The binder covered an exposed strand near the C-terminus of the hydrogenase maturation factor HypA from Methanosarcina, together with the side of a neighboring helix. Along that strand, hydrophobic side chains alternated with polar and charged ones, offering two quite different surfaces side by side.

Target sequence: MHEYSIACEIFEQVIETAKVHGALEVRHVTLEMGRLSHTNPEQLSFCFKAIAEGSIAENAEFIVETIPPSLECECGYTGTVDETQIGKNDELQSELLEYIAALECPVCGKNARIIGGRELIVKSIEIETEVEQ

Starting minibinder, 72 residues: GRRFDRFFFIGPDDDEARFYREAANDDGEVVFIAPRPYERAALRYARALRRRGVRARVYRWVGRRYVEVPVQ

Structure prediction before any mutation:
Amino acid sequence: MHEYSIACEIFEQVIETAKVHGALEVRHVTLEMGRLSHTNPEQLSFCFKAIAEGSIAENAEFIVETIPPSLECECGYTGTVDETQIGKNDELQSELLEYIAALECPVCGKNARIIGGRELIVKSIEIETEVEQ
Amino acid sequence: GRRFDRFFFIGPDDDEARFYREAANDDGEVVFIAPRPYERAALRYARALRRRGVRARVYRWVGRRYVEVPVQ
Repeated sequence: MHEYSIACEIFEQVIETAKVHGALEVRHVTLEMGRLSHTNPEQLSFCFKAIAEGSIAENAEFIVETIPPSLECECGYTGTVDETQIGKNDELQSELLEYIAALECPVCGKNARIIGGRELIVKSIEIETEVEQ
Repeated sequence: GRRFDRFFFIGPDDDEARFYREAANDDGEVVFIAPRPYERAALRYARALRRRGVRARVYRWVGRRYVEVPVQ
């Protein structure tokens, strides 16, 4: 399953980083997710929590920050897509892709190219460590 | 005793002011993990935090390995 495989990769990165740094517990994981990643954030979070059972990340808060798509044009224009303008793209990714495919550059009128919005990146983690006294 | 350390994976669009805000009111260490193109930015962020009294370190991420980079 798409989200499960992605959650496994995220979990491995989180645990490897945490263990190398002597973590007792992982408290927060923050992920940046592009709207065009073909990934459901709720399903991804559910998969991560299931994978993390019994590990130092079992009780971690899994935070997904959504990144809007970005576009560029041959004329030099770059910009992000204002998703509020299309009214329904919070329901289905396919509706968003259809809207973006029809976007014209506001400067020259040609079709713009998608240059961002597919990202799936661990942005940060917070760990709890023991302080030696 | 327990502390809460934070790890930031540094990329092209990071905002230095964000790291100041997120480090405030915390006695934990902040660790920046950066691929080589962003190592200089990570060092700048770590120095800025150290000037504020926050413990900070930088690691270079090379081939899935971490190598600590001294912060001057």

All structures and binding outcomes described here were predicted by computation, and none was measured.

In the starting model, the binder's first strand ran antiparallel to the target strand. Binder Gly1, Arg3, Asp5, Phe7 and Phe9 made backbone hydrogen bonds with target Val131, Thr129, Ile127, Ile125 and Lys123, respectively. The odd-numbered side chains lay on the face of the sheet that carried the target helix, with its Thr17, Val20 and His21. The even-numbered ones lay on the other face, beside target Arg27, Ser124, Glu126 and Glu128. Each mutant was made from the current lead and compared with it, beginning with the starting design.

## Mutant 1: R3F

R3F was computed to be strongly unfavorable. In the first strand, binder Arg3 had paired with the backbone of target Thr129, made a further hydrogen bond to that residue and rested against target Val131. The mutant could not be placed on the target with confidence, so its contacts were unknown. A rigid ring with no hydrogen-bonding groups may have been a poor substitute for the long, flexible, charged arginine. The starting design remained the current lead.

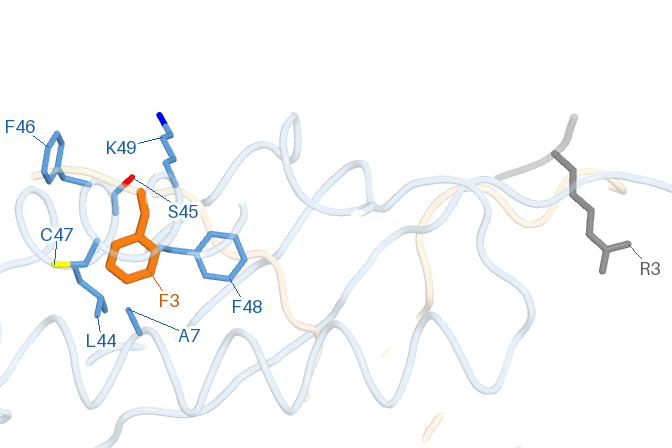
R3F is laid onto the earlier design's pose, with the old side chain in gray, the new one in orange and target residues, including Ala7, Leu44, Phe46 and Phe48, in blue. Only one of the repeated predictions is pictured each time, with dashes for its possible hydrogen bonds; the description keeps to bonds found in a majority of the models.

## Mutant 2: G1V/R64A

The pair G1V/R64A was computed to be neutral. At the binder's N-terminus, Val1 kept the backbone hydrogen bond to target Val131 and added a contact with target Gln133. Binder position 64, in a loop, only grazed target Glu16 as either arginine or alanine. Packing between two chain ends, which are often mobile, probably offered little. Neither change was kept.

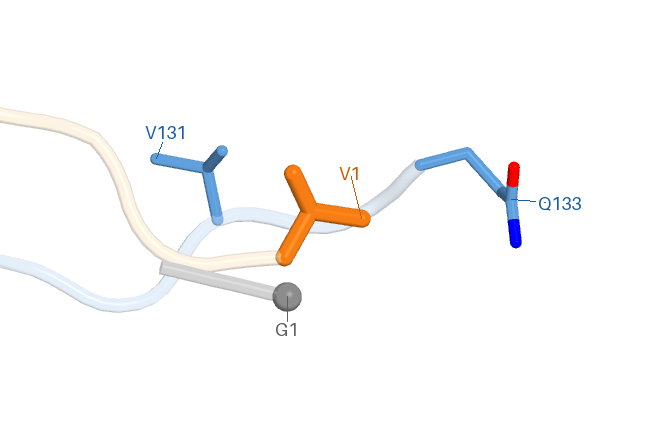
The G1V change is shown with target Val131 and Gln133.

## Mutant 3: F8L

For F8L, the computed outcome was unfavorable, and the change was dropped. Binder Phe8 had lain against target Ser124 on the polar face of the sheet, and with leucine there no reliable pose emerged. Hydrophobic character alone therefore seemed insufficient. A broad, flat ring may have covered the small serine better than a branched side chain could.

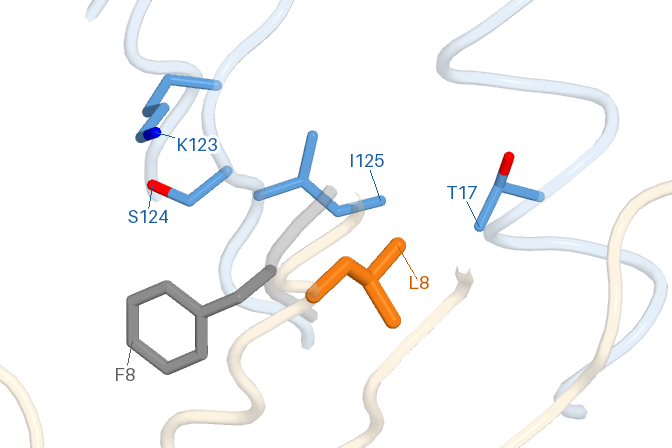
F8L is superimposed on the earlier design's pose beside target Thr17, Lys123, Ser124 and Ile125.

## Mutant 4: F4R

F4R was computed to be favorable. Binder Phe4 had sat among three charged target residues, Arg27, Glu126 and Glu128. Arginine still packed against the first two and formed a salt bridge with Glu128. It also brought a positive charge near target Arg27, but the two nearby carboxylates plausibly outweighed that repulsion. This mutant became the current lead.

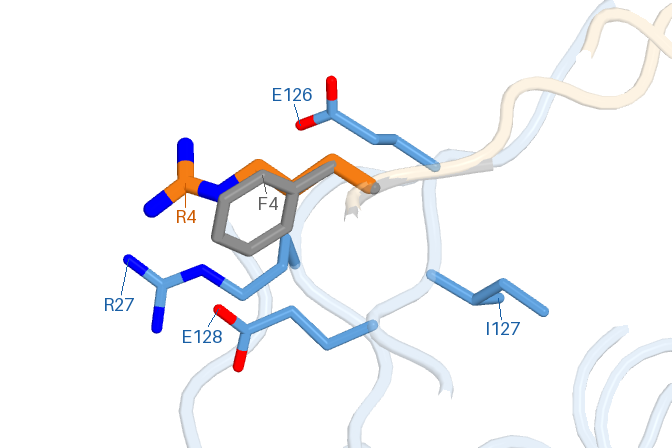
F4R appears among target Arg27, Glu126, Ile127 and Glu128.

## Mutant 5: D5I/Y59L

Together, D5I/Y59L gave a favorable computed result. Binder Ile5 retained the aspartate's backbone hydrogen bond to target Ile127 and packed against both Ile127 and Thr129. In the binder's third strand, Tyr59 had held no steady contact in the current lead, whereas Leu59 met target His21. Elsewhere, binder Phe9 gained a contact with target Ile125, and binder Tyr66 with target His21.

Replacing a charge and a bulky phenol with aliphatic groups probably let the hydrophobic face close more snugly, although this mutant could not apportion the credit. Both changes were carried forward with F4R.

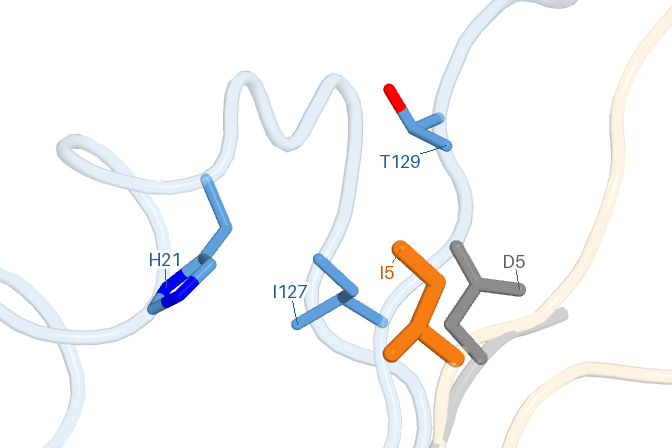
D5I is shown with target His21, Ile127 and Thr129.

## Mutant 6: Y66W

Y66W made no appreciable computed difference. From the binder's fourth strand, both tyrosine and tryptophan leaned on Val20 and His21 of the target helix. The larger ring found no additional partner, suggesting that tyrosine already covered the available patch. Tyrosine was retained.

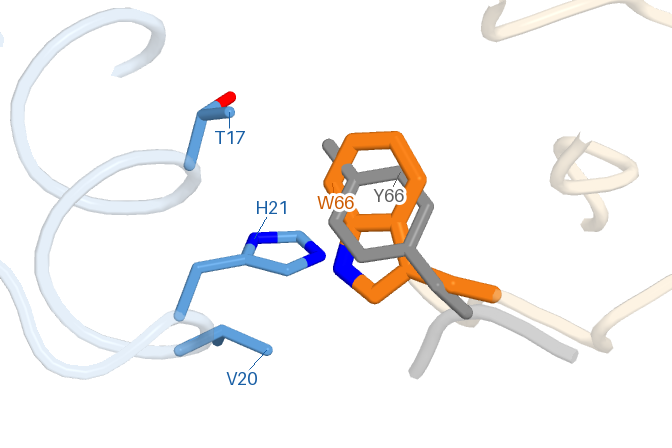
Y66W is drawn beside target Thr17, Val20 and His21.

## Mutant 7: W61S

The computed effect of W61S was neutral. Binder Trp61, in the third strand, had only brushed target Glu16, and serine made no persistent contact. Binder Arg64 meanwhile gained a salt bridge with that glutamate. Either the tryptophan contributed little or the new ion pair offset its loss. The current lead was unchanged.

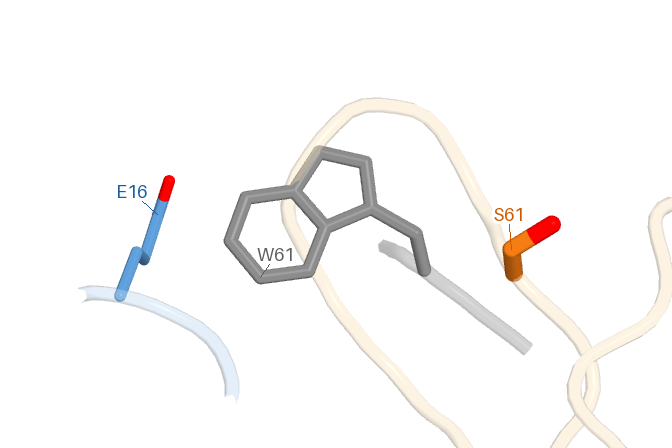
W61S is shown with target Glu16.

## Mutant 8: F19Y

With F19Y, the design was computed to be about level with the current lead. Phe19, in the binder's first helix, had lacked a steady partner on the target, while tyrosine packed against target Lys123 and hydrogen-bonded to it. Such a bond may have done little more than replace interactions with water. The change was not adopted.

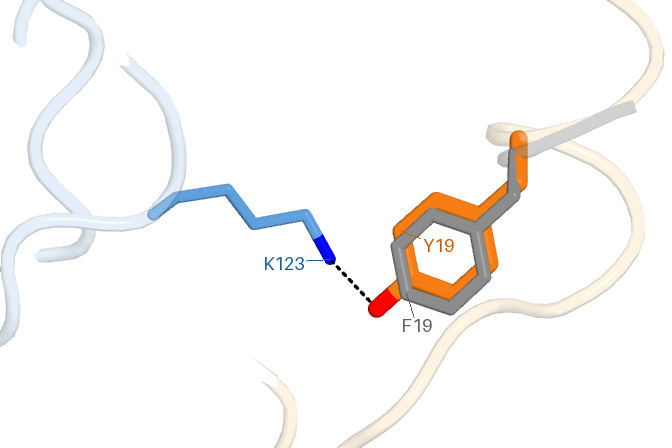
F19Y appears next to target Lys123.

## Mutant 9: R3H

R3H was computed to be unfavorable by a wide margin. Binder Arg3 had paired with the backbone of target Thr129 and packed against Thr129 and Val131. His3 still touched and hydrogen-bonded to Thr129, but its backbone now paired with target Ile127, implying that the strand had slipped by two residues. The salt bridge from binder Arg18 to target Glu32 disappeared, as did the contact of binder Leu59 with target His21.

Taken with R3F, this suggested that arginine helped hold the strand in register in a way that neither ring could. Arg3 stayed in the binder.

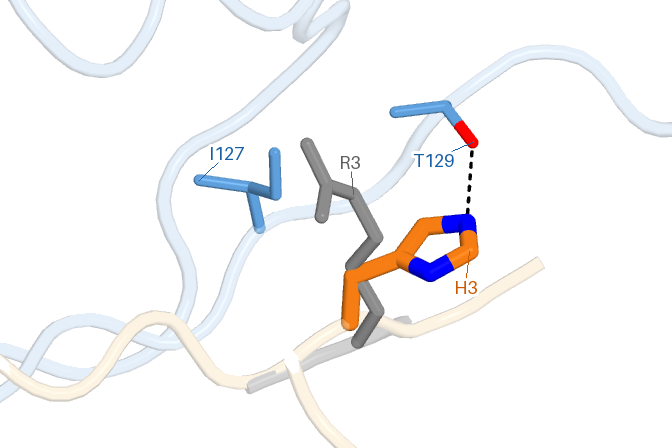
R3H is shown with target Ile127 and Thr129, with the old binder laid onto the new pose.

## Mutant 10: I5E

The computation found I5E unfavorable. Binder Glu5 preserved the backbone bond and packing with target Ile127 but lost the contact with target Thr129, and binder Phe7 no longer reached target Thr17. A carboxylate is costly to shield from water, which likely made it a poor fit on this hydrophobic face. This single change showed that position 5 mattered in its own right, and isoleucine was kept.

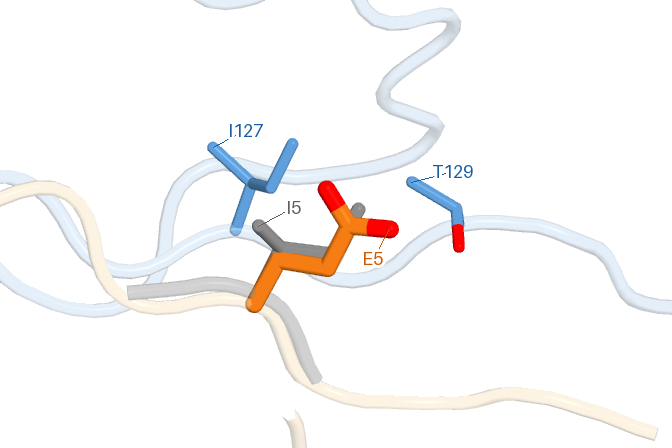
I5E is drawn with target Ile127 and Thr129.

## Mutant 11: I5F/F7L

I5F/F7L had a strongly unfavorable computed outcome. Binder Phe5 touched the same target residues as isoleucine had. Binder Leu7 kept its backbone bond and its contacts with target His21, Ile125 and Ile127, but fell short of target Thr17. Binder Phe9 lost target Ile125 and picked up Ser124, while binder Arg4 gained packing against target Glu128.

Moving bulk from position 7 to position 5 may have spoiled the fit between the target's strand and helix, though neither change could be blamed alone. Both were set aside.

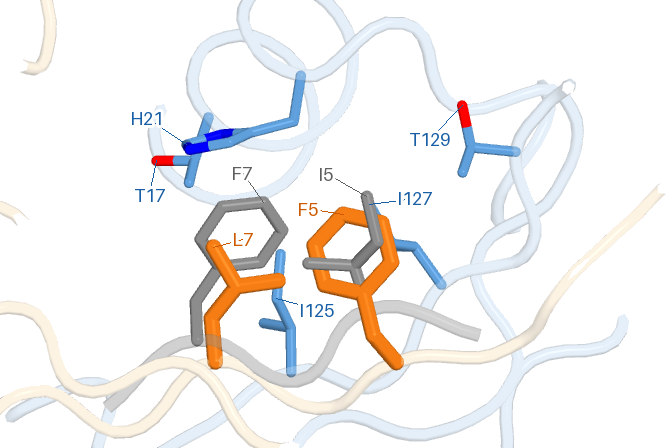
I5F/F7L is shown among target Thr17, His21, Ile125, Ile127 and Thr129.

## Mutant 12: I5T/Y66L

The combination I5T/Y66L was computed to be unfavorable. Binder Thr5 remained paired with and packed against target Ile127, but touched target His21 in place of Thr129. Binder Leu66 held target Val20 and lost His21, which also lost its contact with binder Leu59. New contacts formed from binder Phe9 to target Ser124 and from binder Trp61 to target Glu16.

A more polar residue at position 5, thinner coverage of the target helix, or both could have accounted for the result. The current lead stood.

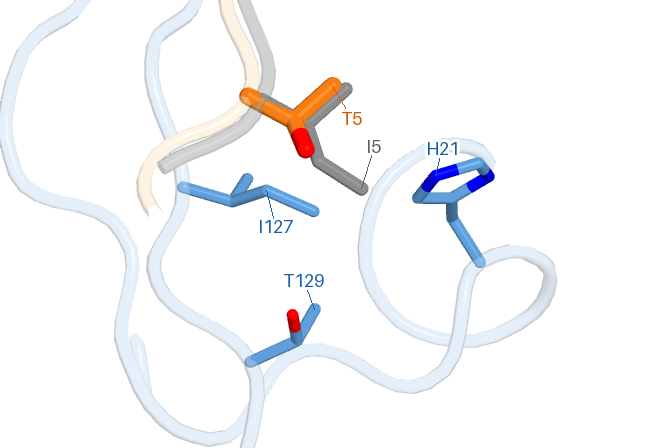
I5T appears with target His21, Ile127 and Thr129.

## Mutant 13: R2K

For R2K, the computed outcome was favorable. Near the start of the first strand, binder Arg2 had packed against target Leu24 and Glu128 and formed a salt bridge with the latter. Lysine kept only the packing against Glu128, so the contacts did not explain the gain. R2K joined the current lead.

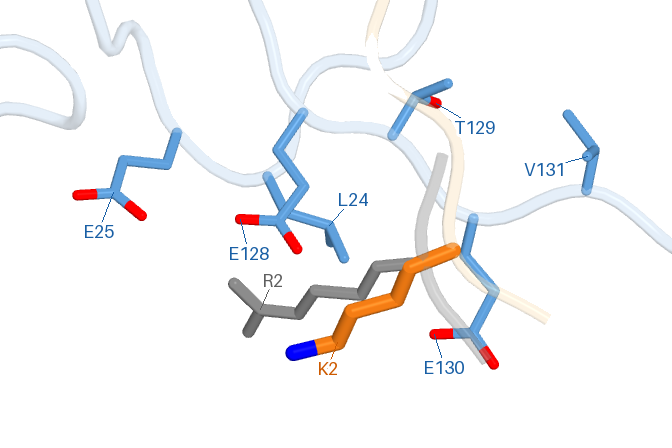
R2K is shown with target Leu24, Glu25 and Glu128 through Val131.

## Mutant 14: R4N/F9A

R4N/F9A was computed to be highly unfavorable. In the current lead, binder Arg4 lay against target Arg27 and now made its salt bridge with target Glu126. Binder Phe9 packed against target Thr17, Val122 and Ile125 while its backbone bonded to target Lys123. The mutant yielded no trustworthy pose. It had given up both a positive charge and a large hydrophobic group, and either loss might have been responsible. Neither change was carried forward.

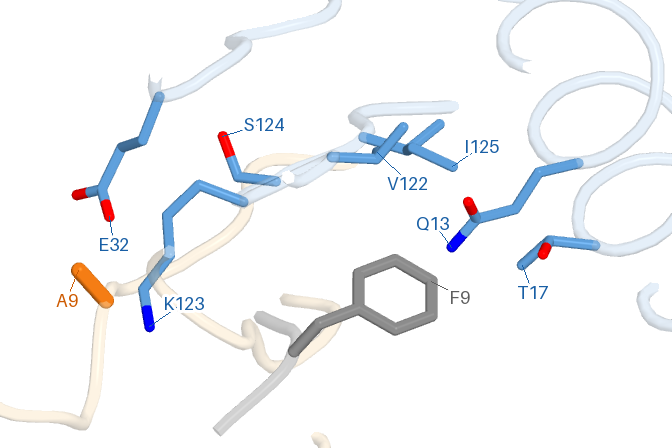
F9A is laid onto the earlier design's pose, with target residues including Gln13, Thr17, Val122 and Ile125.

## Mutant 15: F9H

On its own, F9H came out strongly unfavorable in the computation. The binder could no longer be positioned with confidence, leaving the contacts of His9 uncertain. Histidine kept a ring but was smaller and more polar than phenylalanine, probably a poor match for the largely nonpolar site formed by target Thr17, Val122 and Ile125. The binder retained Phe9.

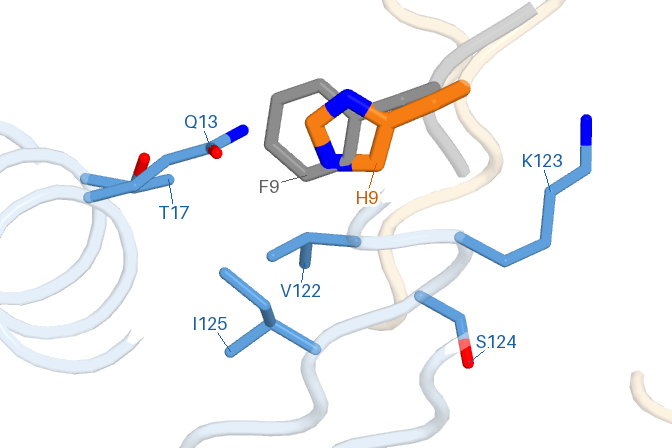
F9H is overlaid on the earlier design's pose near target Gln13, Thr17 and Val122 through Ile125.

## Mutant 16: F8Q

F8Q produced a large unfavorable shift in the computed outcome and was not kept. Glutamine removed the ring that had covered target Ser124, and no dependable pose was found. Both replacements at binder position 8 had thus fared badly, the polar one more so. The contact with serine hardly explained so large an effect, and the ring may also have supported the binder's own structure.

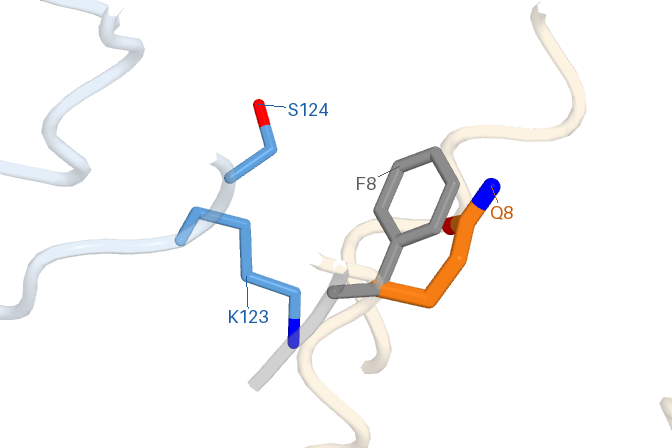
F8Q is placed on the earlier design's pose with target Lys123 and Ser124.

## The final design

The best design was mutant 13, which differed from the start by R2K/F4R/D5I/Y59L. It was computed to be far more favorable than the starting design, and its interface was predicted with confidence.

Final sequence: GKRRIRFFFIGPDDDEARFYREAANDDGEVVFIAPRPYERAALRYARALRRRGVRARVLRWVGRRYVEVPVQ

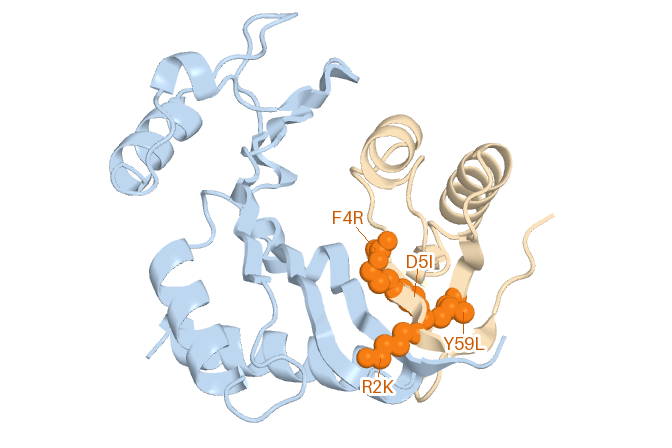
The whole final complex is shown with the target in pale blue, the binder in pale orange and the side chains that differ from the start as orange spheres.

## What this target wanted from a binder

The predictions favored a binder strand paired in register with target Lys123 through Val131. On the helix side, they favored hydrophobic residues of matching shape: binder Ile5 against target Ile127 and Thr129, and phenylalanines at positions 7 and 9 spanning the target's strand and helix. Binder Leu59 and an aromatic residue at position 66 covered target His21, although the changes at positions 7 and 59, and the leucine at 66, were only examined in pairs. On the polar face, the predictions preferred lysine at binder position 2 and arginine at 4, near target Glu128 and Glu126, and phenylalanine at 8 over target Ser124. Arginine was the best residue tried at binder position 3.

The predictions argued against a ring at binder position 3, an acid at 5, leucine or glutamine at 8, and a smaller or more polar residue at 9. Extra contacts at the periphery, from binder positions 1, 19 and 64, brought no computed advantage.